Biochemist: The target is uroporphyrinogen-III synthase from Agrococcus: MRVLIPRGGSWGDEVARLVAAAGFEPVVRPLVRTVPAEDQDALGRELARLADGGFDWLVVTSRSTVPVLPPVPGSVRVAAVGAATAAALRERGVPVDFVPARQSAAGLVAEWPVREGSAFWPRALDARPTVAEGLRRHGMRVTDVVAYRTVPVDAPALERGEPPIDAALVTSGSIARQVARLGLPAGARVIAIGEQTAEDCRALGLPVAGVAAQPSPAALVEALRASASEGA

The starting nanobody, numbered sequentially, is: QVQLVETGGGLVQAGGSLRLSCATSGFTFSDKYTGWYRQAPGKERELVASILSPIIINYADSVKGRFTISRDNAKNTISLEMNSLKPDDTAVYYCNIYDLSDGEPANWGQGTQVTVSS

This is the structural model for those sequences.
């Protein structure tokens, strides 16, 4: 069973190791890449405000935001969506004041610790409004700005040029769109990293065979393994 | 495959200047963030300056007005011009490149030592 892993780096290596340990063949093939925001003037203005201590909170929902940040003043409290993002911030010398127990945008909103003040959310172009709307419902004044974009990689069709894949691990809506564009081989299945990604896949006509219980490499591969056992 | 080579360090008196250079190979700068970092003995590595785009350039407060970061995309080089150096600037200086898609910096090189005597 050949399993498409649509992201590289240390994440891709870990997933590939777990896929191999489960008895499947990992195929690491990045389908998207992360690039700078188009509106550099808007981003620059808000980053300058952050650097001047112009917000009570900085909210970081992806590791991709971390390299965009200026040095963050000690007067600014920092929230990270999860442990991986918190670790990336700490490696940059940015202390982290809040990480939700439920490590997701929904958990960050549900567990948000204050009812007033300003919050800055530098985000993906495609980010859902969950964070901004949720923090505003808590009474926060939220400023958001696009800090990066996700773009498709020019790649050959998934049906051609290589032995066909039997499964694709889909970790985002942008990856789901790219899989749909490149053509999922007949009989191949999709394992989604979470319910929002599963909904995105279904809207694109992709055959979702499993959904990870948590947004982690281990849970993603467990869902893959479970779907293969059901088909036996 | 990414290679980072820092040069230009040395011993300099307080108030002096140095220009650090970072030669890179195996990629292009067009969609990557680049920066200079430093690590003093017993301290964590910290961001000194970064270039995200021609119009977004960041500096640590401790170096604003004294250091200037630049990059030359045609030559694949990143430079740090350091003026009005202070003993507190003594550190090993590293350049690095952040590929947003991986969410991780490149492997760190050996760096270049800067020592500022009083």
């Amino acid at each position: 069973m050949r399993v498409l892993i649509p992201r590289g780096g240390s994440w891709g290596d870990e997933v590939a190791r777990l896929v191999a340990a489960a008895g499947f063949e990992p195929v690491v093939r990045p389908l998207v890449r992360t690039v700078p925001a188009e509106d550099q003037d808007a981003l620059g203005r808000e980053l300058a405000r952050l650097a001047d201590g112009g917000f009570d909170w900085l909210v970081v929902t992806s590791r991709s935001t971390v390299p965009v940040l200026p040095p963050v003043p000690g007067s600014v409290r920092v929230a990270a969506v999860g442990a991986a993002t918190a670790a990336a911030l700490r490696e940059r010398g940015v202390p982290v004041d809040f990480v939700p127990a439920r490590q997701s945008a929904a958990g960050l909103v549900a567990e948000w610790p204050v009812r007033e003040g300003s919050a800055f959310w530098p985000r993906a172009l495609d980010a859902r409004p969950t964070v901004a709307e949720g923090l505003r419902r808590h009474g926060m004044r939220v400023t958001d700005v696009v800090a990066y974009r996700t773009v498709p990689v020019d790649a050959p069709a998934l049906e051609r040029g290589e032995p066909p894949i039997d499964a694709a691990l889909v970790t985002s809506g942008s990856i789901a769109r790219q899989v749909a564009r490149l053509g999922l081989p007949a009989g191949a299945r999709v394992i989604a990293i979470g319910e929002q990604t599963a909904e995105d896949c279904r809207a694109l006509g992709l055959p979702v065979a499993g959904v990870a219980a948590q947004p982690s490499p281990a849970a993603l591969v467990e869902a893959l393994r479970a779907s293969a056992s059901e088909g036996a | 495959q990414v290679q980072l080579v820092e040069t230009g360090g040395g011993l300099v008196q307080a108030g002096g200047s140095l220009r650090l250079s970072c030669a890179t190979s195996g990629f292009t700068f067009s969609d990557k963030y680049t920066g200079w970092y430093r690590q003093a003995p017993g301290k964590e590595r910290e961001l000194v300056a970064s270039i995200l785009s021609p119009i977004i350039i960041n500096y640590a407060d401790s170096v604003k007005g004294r250091f200037t970061i630049s990059r030359d995309n045609a030559k694949n080089t990143i430079s740090l011009e350091m003026n009005s150096l202070k003993p507190d600037d003594t550190a090993v200086y590293y350049c690095n490149i952040y590929d947003l898609s991986d969410g991780e910096p490149a492997n760190w090189g050996q760096g270049t030592q800067v020592t500022v005597s009083s």

Structural biologist: All structures are computed, and the effect of each substitution is inferred from how a model rates the interface, not measured.

Biochemist: What does D102N in CDR3 do?

Structural biologist: D102 only grazes target G8 and G9. The calculation favors the mutant, which becomes the template. N102 makes no lasting contact, while binder L47 gains target P70, binder Y33 loses target P36, and binder S101 loses a hydrogen bond to target T34. These shifts don't readily explain the gain.

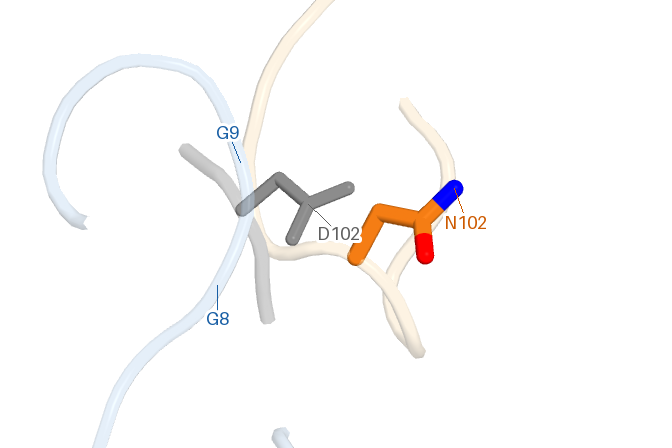
D102N beside target G8 and G9, with the old side chain gray, the new one orange and target residues blue. The close-ups each come from a single predicted structure, whose polar contacts are dashed; a bond that most other predictions lack is treated as absent in the text.

Biochemist: And N58D with Y98H?

Structural biologist: N58 in CDR2 rests against target P70, and Y98 in CDR3 against target P67. The pair is strongly disfavored, and the model cannot place it reliably. Proline rings may prefer less polar partners, but either substitution could be responsible.

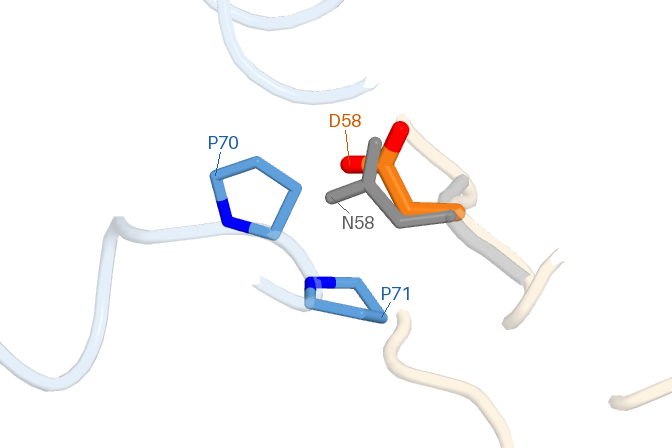
N58D overlaid on the template's pose, near target P70 and P71.

Biochemist: What about L52R with P105G?

Structural biologist: L52 in CDR2 lies against target V68, while P105 in CDR3 brushes target R63. The calculation strongly disfavors this mutant and finds no dependable arrangement. Arginine may bring charge into a nonpolar contact, or glycine may loosen the loop.

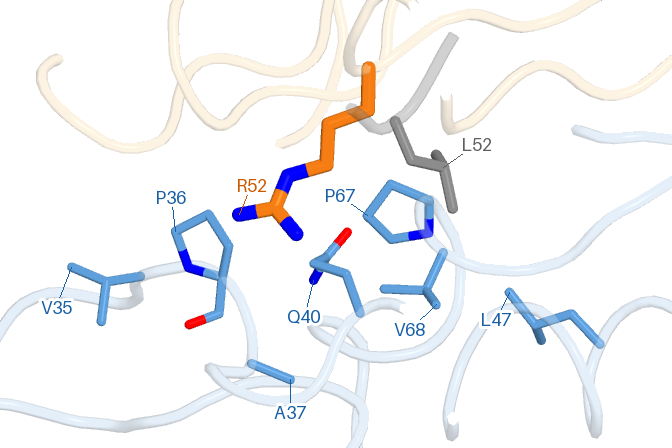
L52R overlaid on the template's pose, near target Q40, P67 and V68.

Biochemist: How does N58F fare?

Structural biologist: It replaces the asparagine beside target P70, and the calculation is essentially indifferent, so the template stays. Phenylalanine reaches target L47, A48 and A51 as well as P70, but the broader contact brings no evident benefit.

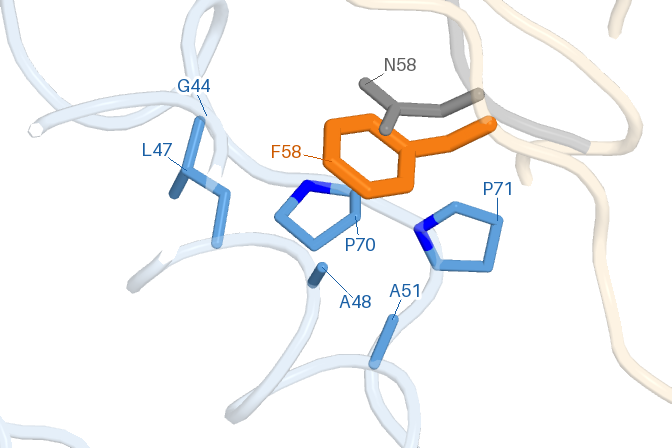
N58F with target L47, A48, A51 and P70.

Biochemist: And L52D?

Structural biologist: This swaps the leucine against target V68 for an acid. It is strongly disfavored, with no trustworthy placement. Burying a carboxylate against valine is probably costly, and the earlier arginine mutant is consistent with a dislike of charge here.

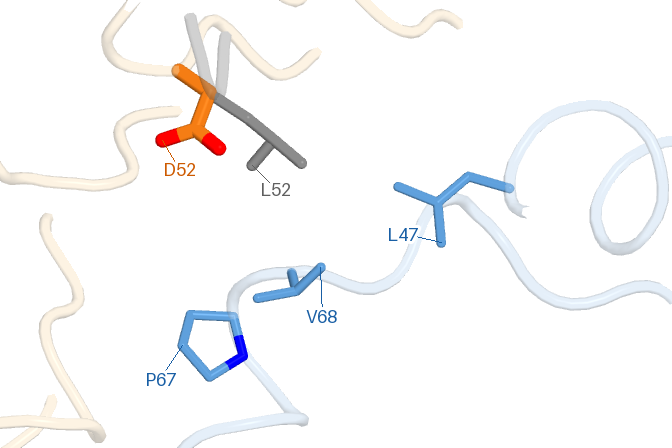
L52D overlaid on the template's pose, near target L47, P67 and V68.

Biochemist: What happens with N58Y?

Structural biologist: The template still has asparagine against target P70, and the calculation disfavors replacing it with tyrosine. The ring meets target L47, P70 and P71, and binder Y33 regains target P36. Since phenylalanine is tolerated, the added hydroxyl may fit this largely nonpolar patch poorly.

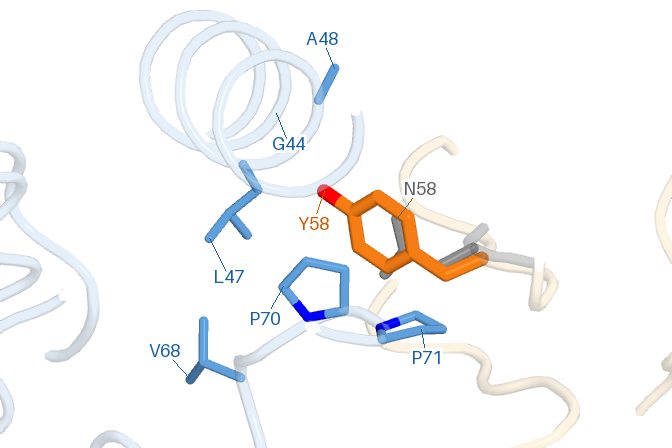
N58Y with target L47, P70 and P71.

Biochemist: And Y59L, next door?

Structural biologist: Y59 makes only glancing contact with target P71. The substitution is disfavored. Leucine is just as peripheral, and framework W108 loses its hydrogen bond to target E91. Tyrosine may help support CDR2, though the contacts leave the cause unclear.

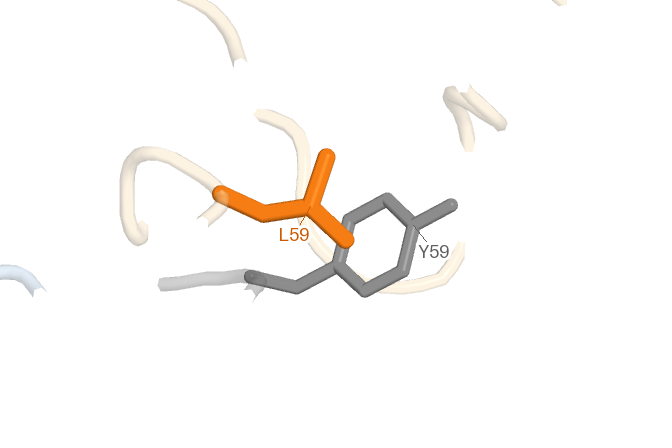
Y59L, with no target residue close enough to draw.

Biochemist: What does N58M give?

Structural biologist: Again the asparagine at target P70 is replaced. This mutant is favored and becomes the template. Methionine touches target L47 and P70, and a flexible nonpolar chain plausibly settles between them better than a rigid ring. Binder W108 loses its bond to target E91 here too, so that loss alone need not hurt.

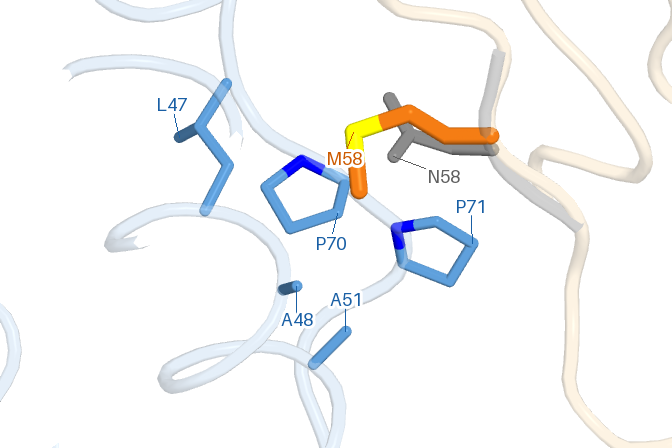
N58M with target L47, A48, A51 and P70.

Biochemist: How about L100Y with E104F, both in CDR3?

Structural biologist: L100 sits against target T34 and V35. E104 lies along target G9 and S10, hydrogen bonding to the serine's side chain and backbone. The calculation strongly disfavors the pair and leaves its position uncertain. Phenylalanine cannot make those bonds, and tyrosine may crowd the target strand, but their effects can't be separated.

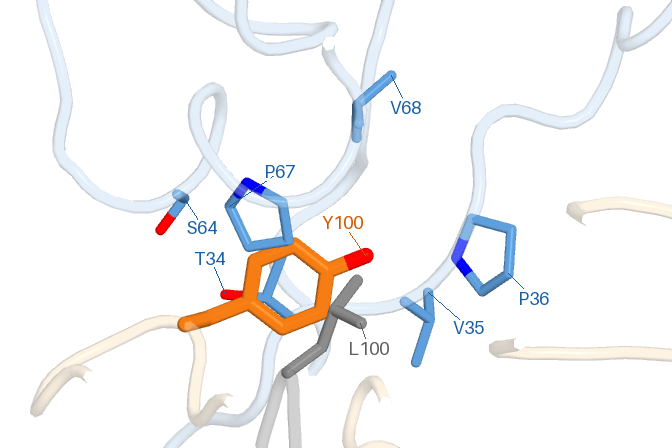
L100Y near target T34, V35 and P36.

Biochemist: And L52V with Y98F?

Structural biologist: L52 contacts target V68, and Y98 target P67. The combination is disfavored. Both new residues keep those partners, and binder W108 recovers its bond to target E91. Valine's shorter reach or the missing tyrosine hydroxyl could matter, but the contacts don't say which.

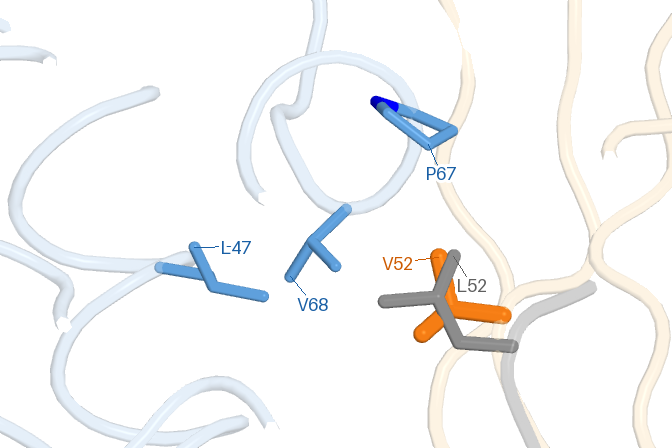
L52V with target L47, P67 and V68.

Biochemist: What about Y33N with Y59K?

Structural biologist: Y33 in CDR1 covers target P67 and V68, while Y59 skims target P71. This mutant is strongly disfavored, and no convincing complex emerges. Asparagine would leave much of that nonpolar surface uncovered, though removing Y59 may also contribute, as the leucine there suggests.

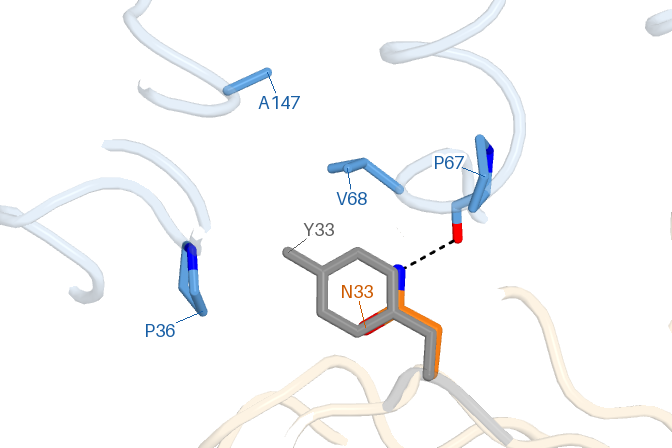
Y33N near target P36, P67 and V68.

Biochemist: And Y98W?

Structural biologist: Y98 leans on target P67, and the calculation disfavors enlarging it to tryptophan. The indole still reaches just P67. Binder S101 gains contact with target R33, and binder E104 a salt bridge to target R63, so the contacts don't account for the decline.

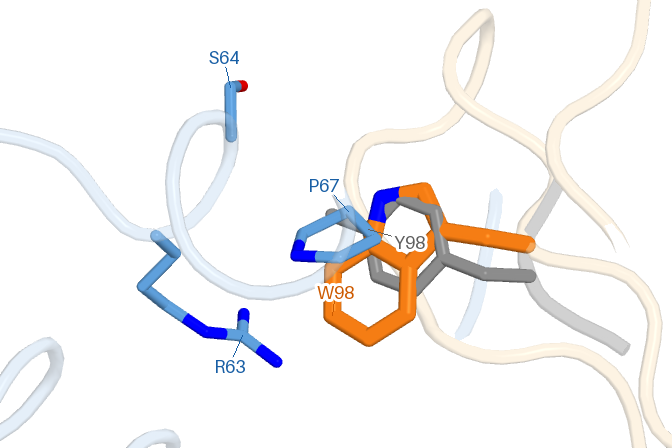
Y98W with target R63, S64 and P67.

Biochemist: What about Y98W together with S101E?

Structural biologist: Y98 has its contact with target P67, and S101 only brushes target R33 and T34. The calculation favors the pair, which becomes the template. E101 lies against R33 and T34, hydrogen bonding to T34's side chain and backbone and, through its own backbone, to target S64. W98 now spans target V66, P67, E91 and R92. Binder L100 adds target Y148 and a backbone bond to S64, and binder P105 meets target E91. Since tryptophan alone is disfavored, glutamate appears to make the difference, perhaps by anchoring CDR3 so the indole fits. Its effect without tryptophan is unknown.

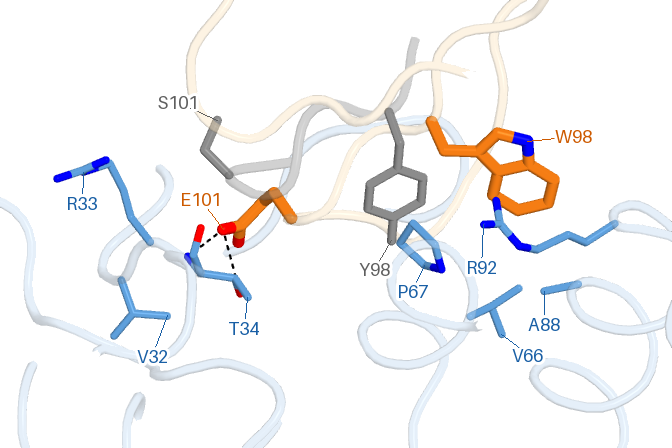
S101E and Y98W with target R33, T34, V66, P67 and R92.

Biochemist: How does I56L with G103L fare?

Structural biologist: I56 in CDR2 nestles against target Q40, L43 and G44, while G103 in CDR3 passes lightly by target R63, S64, P67 and A88. The mutant is strongly disfavored. L56 loses Q40, and L103 meets target R7 and S64, with a backbone bond to R63. Binder N102 gains target G9, but binder I55 loses target D41, and binder L100 loses target V35 and P36. Either substitution might be shifting the loops.

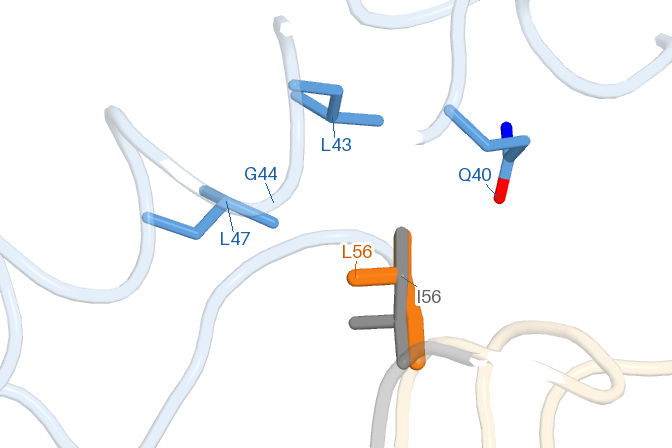
I56L with target Q40, L43, G44 and L47.

Biochemist: And I57A?

Structural biologist: I57 in CDR2 has no persistent contact with the target. The calculation strongly disfavors the substitution. Alanine makes none either, but binder I55 loses target D41, binder I56 loses target L43, and binder E101 loses target R33. The isoleucine probably braces the loop that presents its neighbors.

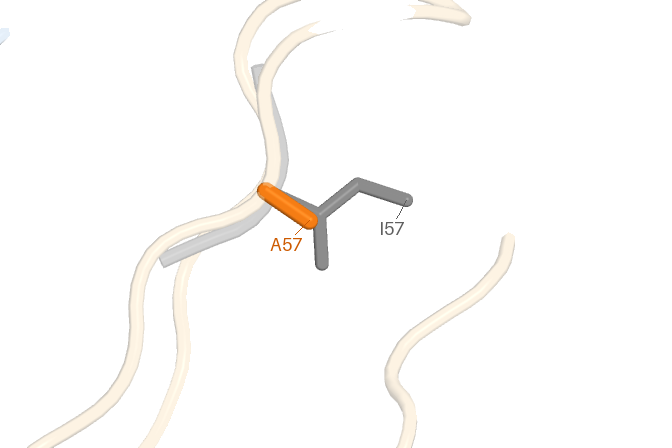
I57A, with no target residue near enough to draw.

Biochemist: What does S50G do?

Structural biologist: S50, at the base of CDR2, just reaches target R92. This mutant is strongly disfavored, and the model cannot settle on a complex. So faint a contact hardly explains that, but glycine may make the strand too flexible.

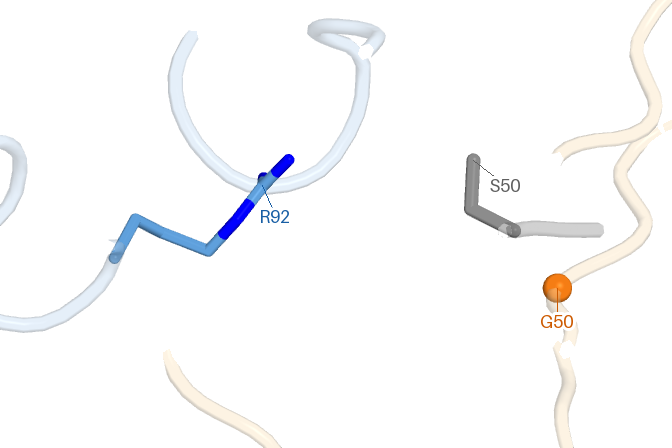
S50G near target R92.

Biochemist: Which design comes out best overall?

Structural biologist: The template carrying D102N, N58M, Y98W and S101E is strongly favored over the start, with a confidently predicted interface. Its sequence is: QVQLVETGGGLVQAGGSLRLSCATSGFTFSDKYTGWYRQAPGKERELVASILSPIIIMYADSVKGRFTISRDNAKNTISLEMNSLKPDDTAVYYCNIWDLENGEPANWGQGTQVTVSS

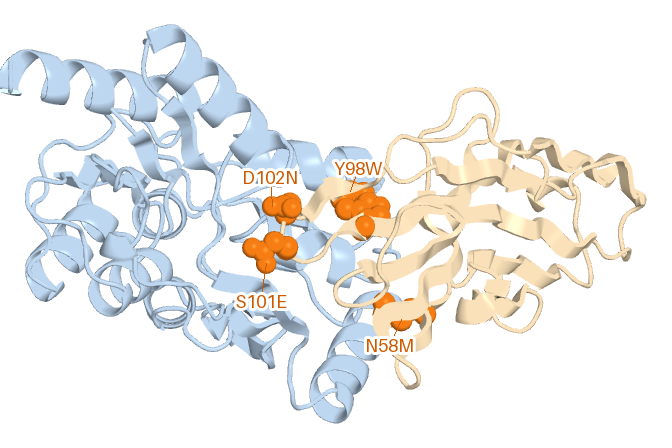
The final complex, target pale blue and binder pale orange, with side chains that differ from the start as orange spheres.

Biochemist: So what does this target want from a binder?

Structural biologist: The predictions favor nonpolar cover for target P67, V68, P70 and L47, supplied by binder Y33, L52, W98 and M58. At position 58, flexible methionine does better than aromatic rings. Binder I55 and I56 lie along the target helix from Q40 to G44, where binder S53 bonds to Q40.

In CDR3, the predictions favor W98 when it is paired with E101, which hydrogen bonds to target T34. Binder L100 covers target T34 to P36, binder E104 engages target S10 and R63, and position 102 prefers asparagine to aspartate. In the modelled framework, Y37, K64 and W108 bond with target R92, D52 and E91, respectively.

The predictions argue against charge at binder position 52, tyrosine at 58, and trimming S50, I57 or Y59, which seem to support the binding surface while scarcely touching the target themselves.